Student: The target is a repressor protein from the Terrabacteria group.

Target sequence: MDELKAIRAKNKFTCEYMADHLNISKPFYWQIENGKRRLSYKMAVKIAKVFNLKPDDIFYEDFKNKD

Starting minibinder: SSEAKRLLKKALSLVKKVKKEGLEGEDLEDELEDTAVEIVAKIKKEEKKDPKLKKLRKALKDGFDAALFEGEKSGDLKKAARKFENFIKKALAQ

Tutor: Every structure and binding outcome here is predicted from models of the complex, not measured.

Student: What does V40→A do in the binder's second helix?

Tutor: It is predicted to boost binding. Valine rests against the target's N23, and alanine keeps that contact with less bulk. Meanwhile the binder's K44 and R57 gain salt bridges to the target's D20, and R57 also hydrogen-bonds to its backbone. The smaller side chain may let these charged groups approach more closely. This variant becomes the template, the design that further mutations build on.

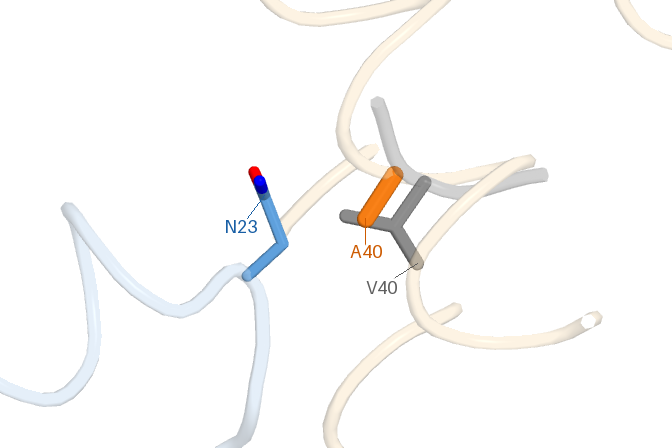
V40→A beside the target's N23, with the old side chain gray, the new one orange and the target blue. Here and below, any dashes link polar atoms that lie close in one sampled model; the discussion ignores those that don't recur across predictions.

Student: What about K19→I in the binder's first helix?

Tutor: Computed binding stays about level. Neither lysine nor isoleucine makes a lasting contact with the target, so trading a charge for a hydrophobic group here probably has little to act on. The template keeps its lysine.

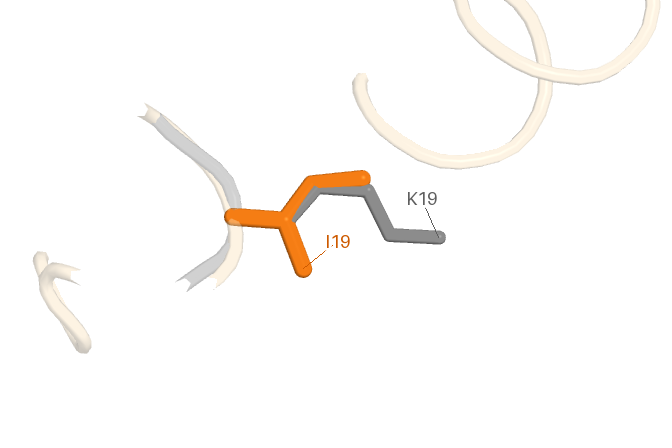
The binder's K19→I, with no target residue near enough to draw.

Student: And E29→L in the second helix?

Tutor: Expected affinity is essentially unchanged, and the mutation is not kept. Glutamate forms a salt bridge with the target's R38, whereas leucine lies against that residue. Arginine has a hydrocarbon stem as well as a charged tip, so nonpolar contact may make up for the lost charge pair.

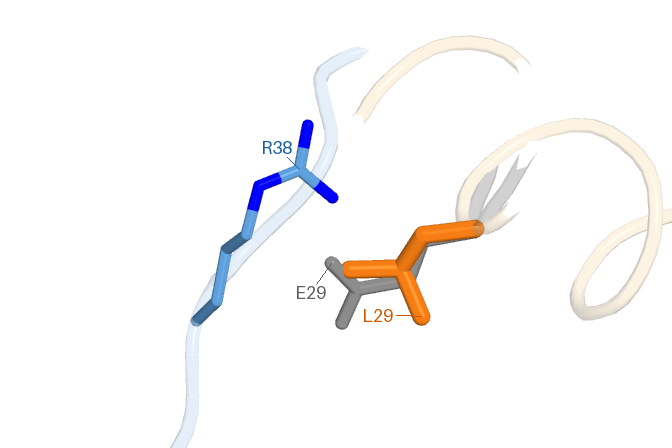
E29→L next to the target's R38.

Student: How does K61→M fare in the third helix?

Tutor: It scores below the template, so lysine stays. Both side chains nestle against the target's N23 and I24, but methionine lacks the hydrogen bond to the I24 backbone. The binder's R57 also loses its hydrogen bonds to the target's N23 and D20 backbone. A new salt bridge from the binder's K58 to D20 apparently does not compensate, which suggests this stretch of target needs hydrogen-bond donors as well as a good fit.

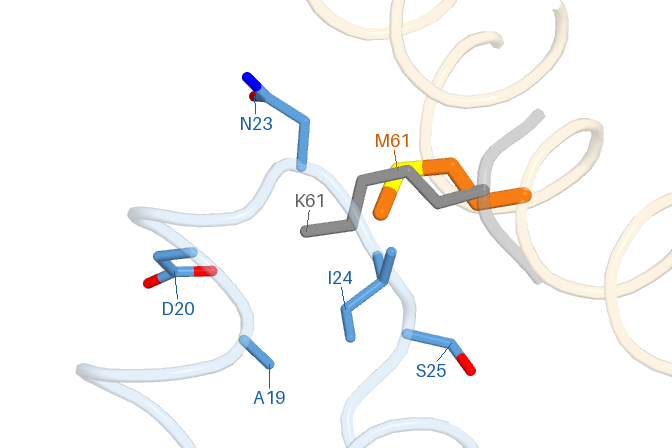
K61→M with the target's A19, D20, N23, I24 and S25.

Student: What happens next door, with D62→L?

Tutor: Computed binding goes down, and the variant is set aside. Aspartate only grazes the target's S25, while leucine settles against the target's P27. However, the binder's R57 loses the same hydrogen bonds as with K61→M. Accommodating leucine may shift the helix enough to cost more than the new contact provides.

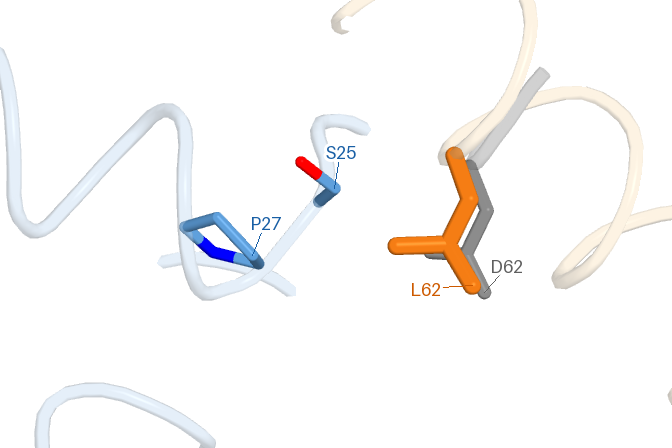
D62→L near the target's S25 and P27.

Student: Suppose E26→W in the second helix comes with L68→Y in the third?

Tutor: The pair is predicted to be harmless but no improvement, so neither is kept. Tryptophan still lies against the target's R38 but gives up the salt bridge. Tyrosine presses on the target's R37, which leucine hardly reaches. The binder's F64 gains contact with the target's F28, while the binder's E33 parts from target M43, and its D65 stops packing against target S25 and F28. Gains and losses may cancel, though the two mutations cannot be judged separately.

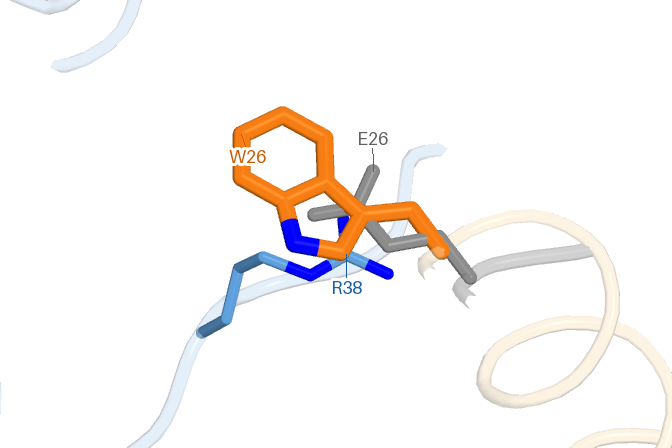
E26→W beside the target's R38.

Student: What does E26→A do alone?

Tutor: It is expected to reduce affinity, so glutamate remains. Alanine loses the salt bridge and nearly all the packing with the target's R38. Tryptophan also lacks the charge but preserves the packing, which hints that covering R38 matters. That comparison is tentative because tryptophan comes with a second mutation.

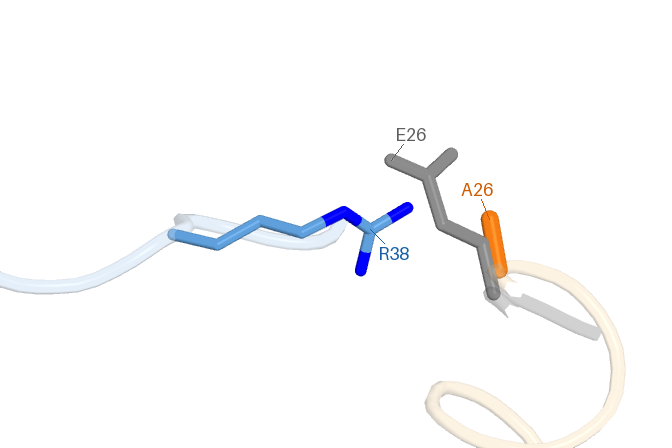
E26→A beside the target's R38.

Student: How about A41→T in the second helix with R57→F in the third?

Tutor: That variant scores far below the template and is dropped. In the template, the binder's A41 just brushes the target's N23, while R57 hydrogen-bonds to N23 and holds the target's D20 through a salt bridge and a backbone hydrogen bond. The variant cannot be placed reliably on the target, so its contacts are unknown. Phenylalanine's ring cannot supply those polar bonds, and threonine may crowd N23; either or both could be responsible.

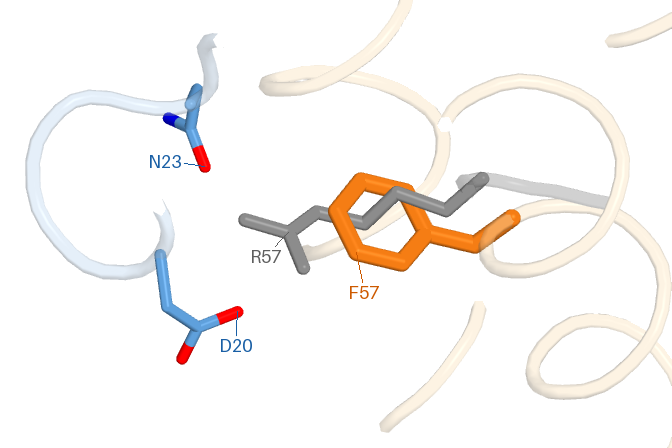
R57→F with the target's D20 and N23.

Student: What comes of V37→D in the second helix?

Tutor: It is predicted to diminish binding greatly, and valine stays. Valine rests against the target's K46, so one might imagine aspartate forming a salt bridge there, yet no dependable bound arrangement emerges. The target's L22, I24 and M43 lie nearby, and the likely problem is the cost of stripping water from a charge in such nonpolar surroundings.

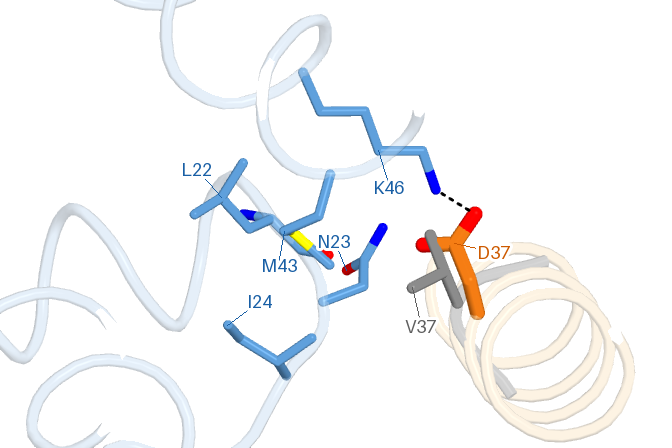
V37→D among the target's L22, N23, I24, M43 and K46.

Student: And V37→D together with F69→Y in the third helix?

Tutor: Computed binding again falls steeply, and neither mutation is adopted. In the template, the binder's V37 meets target K46 and its F69 meets target R37, but the variant's placement is too uncertain to assign contacts. Since V37→D alone produces a large drop, it is the probable cause, and tyrosine does not rescue it.

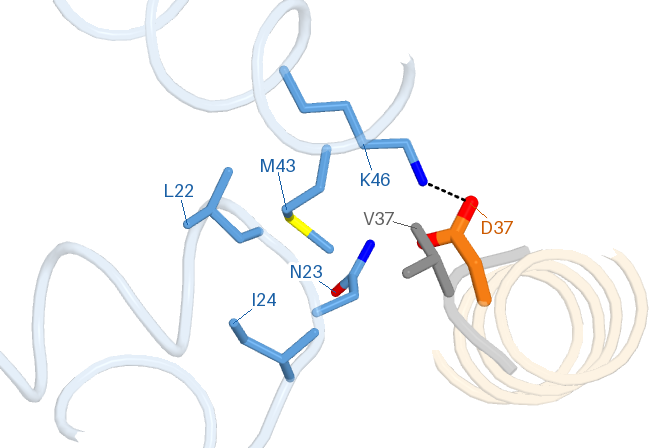
V37→D in the paired variant, with the target's L22, N23, I24, M43 and K46.

Student: What about D34→E in the second helix with L77→M in the fourth?

Tutor: Together they are expected to enhance affinity, and both join V40→A in the template. Aspartate forms salt bridges with the target's K42 and K46; the longer glutamate keeps the K46 bridge and still lies against K42. Binder position 77 has no persistent target contact either way. Elsewhere, the backbone of binder E26 gains a hydrogen bond to target R38, and binder L68 meets target F28. The binder's D65 loses its packing with target S25 and F28 and its backbone hydrogen bond to target R37. The interface seems to resettle, but neither mutation can take the credit alone.

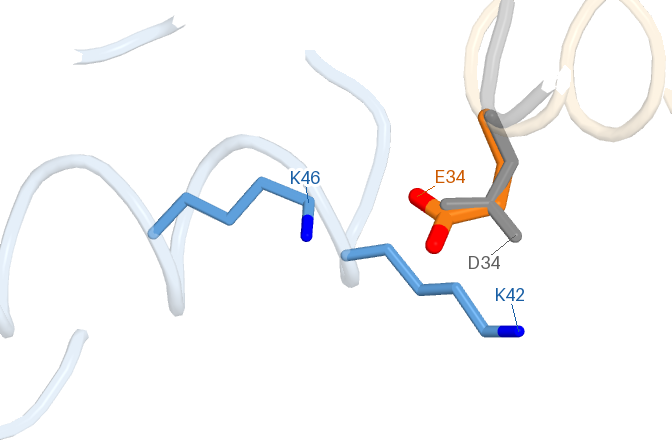
D34→E with the target's K42 and K46.

Student: On that template, what do V37→I and F69→Y do?

Tutor: They score about the same as the template and are not carried forward. Isoleucine keeps valine's contact with the target's K46 and also reaches its I24, while neither ring at binder position 69 engages the target consistently. Against that, binder E26 loses its backbone hydrogen bond to target R38, and binder R57 loses its hydrogen bonds to target D20 and N23. Position 37 appears to tolerate a slightly larger hydrophobic group much better than aspartate.

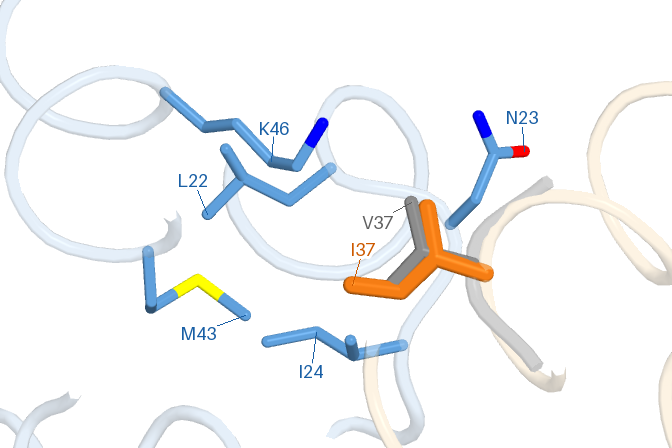
V37→I among the target's L22, N23, I24, M43 and K46.

Student: How does R57→M turn out?

Tutor: It is predicted to be very harmful, so arginine stays. Methionine makes no stable target contact, forfeiting all of arginine's bonds to the target's D20 and N23. The binder also loses the E26 backbone bond to target R38, V37's contact with target K46, and K61's with target N23. Its K44 gains a hydrogen bond to N23 and its D65 regains packing with target S25 and F28, apparently too little in return. This single mutation points to R57 as an anchor.

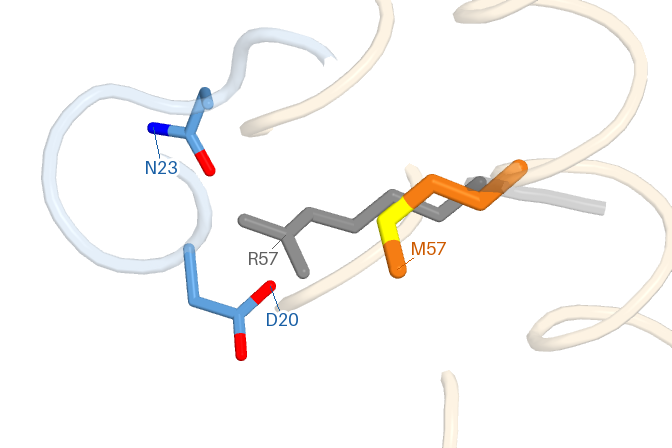
R57→M with the target's D20 and N23.

Student: And A91→L in the binder's fourth helix?

Tutor: Predicted binding hardly moves, and the template is unchanged. Neither residue holds a contact with the target, so the extra hydrophobic surface presumably goes unused.

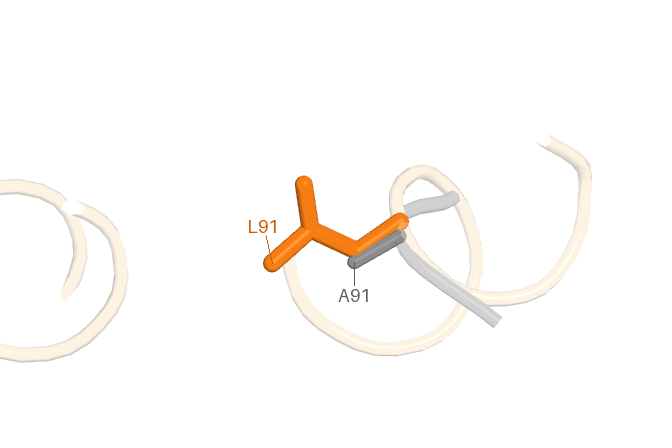
The binder's A91→L, with no target residue within drawing range.

Student: What does D65→V do in the third helix?

Tutor: Computed binding goes down sharply, and the mutation is discarded. Aspartate hydrogen-bonds to the target's S25, which valine's side chain cannot do, and the variant has no trustworthy docked position. Losing that bond is a plausible cause, although valine's branching near the backbone also suits helices poorly.

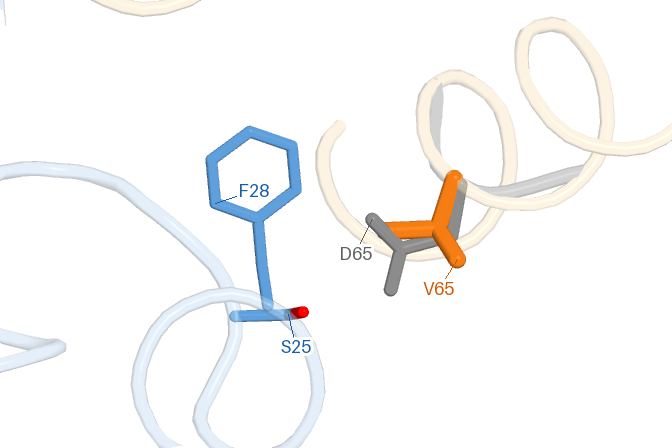
D65→V overlaid on the template's pose, with the target's S25 and F28.

Student: And D65→L?

Tutor: It also scores far below the template, which keeps aspartate. Again the binder cannot be positioned with confidence. Leucine is comfortable in helices, so helix preference alone cannot explain both results. The shared problem is more likely the loss of a polar partner for the target's S25.

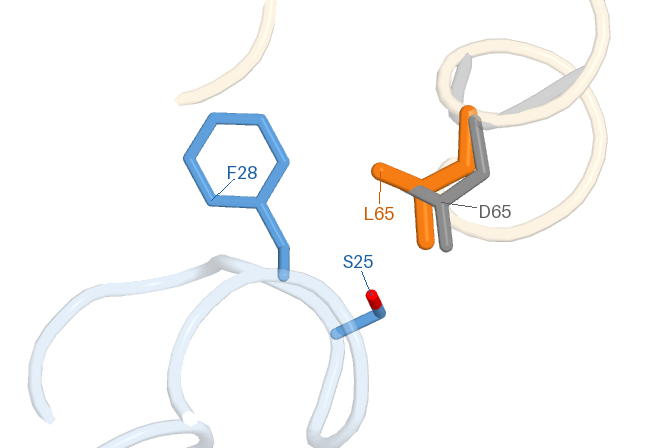
D65→L overlaid on the template's pose, with the target's S25 and F28.

Student: Which design comes out best overall?

Tutor: The one carrying V40→A, D34→E and L77→M. Its predicted binding is far above the starting design's, and its interface is modeled with confidence.

Its sequence is: SSEAKRLLKKALSLVKKVKKEGLEGEDLEDELEETAVEIAAKIKKEEKKDPKLKKLRKALKDGFDAALFEGEKSGDMKKAARKFENFIKKALAQ

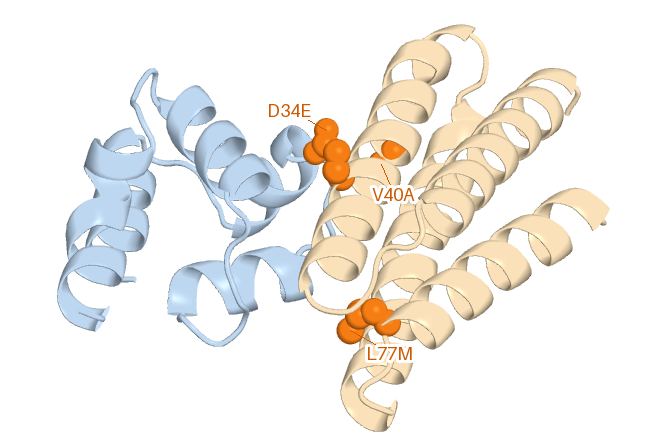
The final complex, with the target pale blue, the binder pale orange and the side chains changed by V40→A, D34→E and L77→M as orange spheres.

Student: So what does this target want from a binder?

Tutor: The predictions favor a largely polar face on the binder's second and third helices. The clearest requirements are arginine at 57 for the target's D20 and N23, aspartate at 65 for its S25, and a hydrophobic valine or isoleucine at 37 against its K46. They also favor lysine at 61 to bond with the target's I24 backbone, a small residue at 40 beside its N23, and a side chain at 26 long enough to cover its R38.

Around these, the best model pairs binder E26, E29 and D30 with target R38, binder E34 with target K46, binder E72 with target R37, and binder K44 with target D20. The binder's E33 and L68 cover the target's F28.

The predictions argue against a negative charge at binder position 37 and against hydrophobic replacements at 57, 61, 62 or 65. Adding hydrophobic side chains away from the interface, at 19 or 91, brings no expected benefit.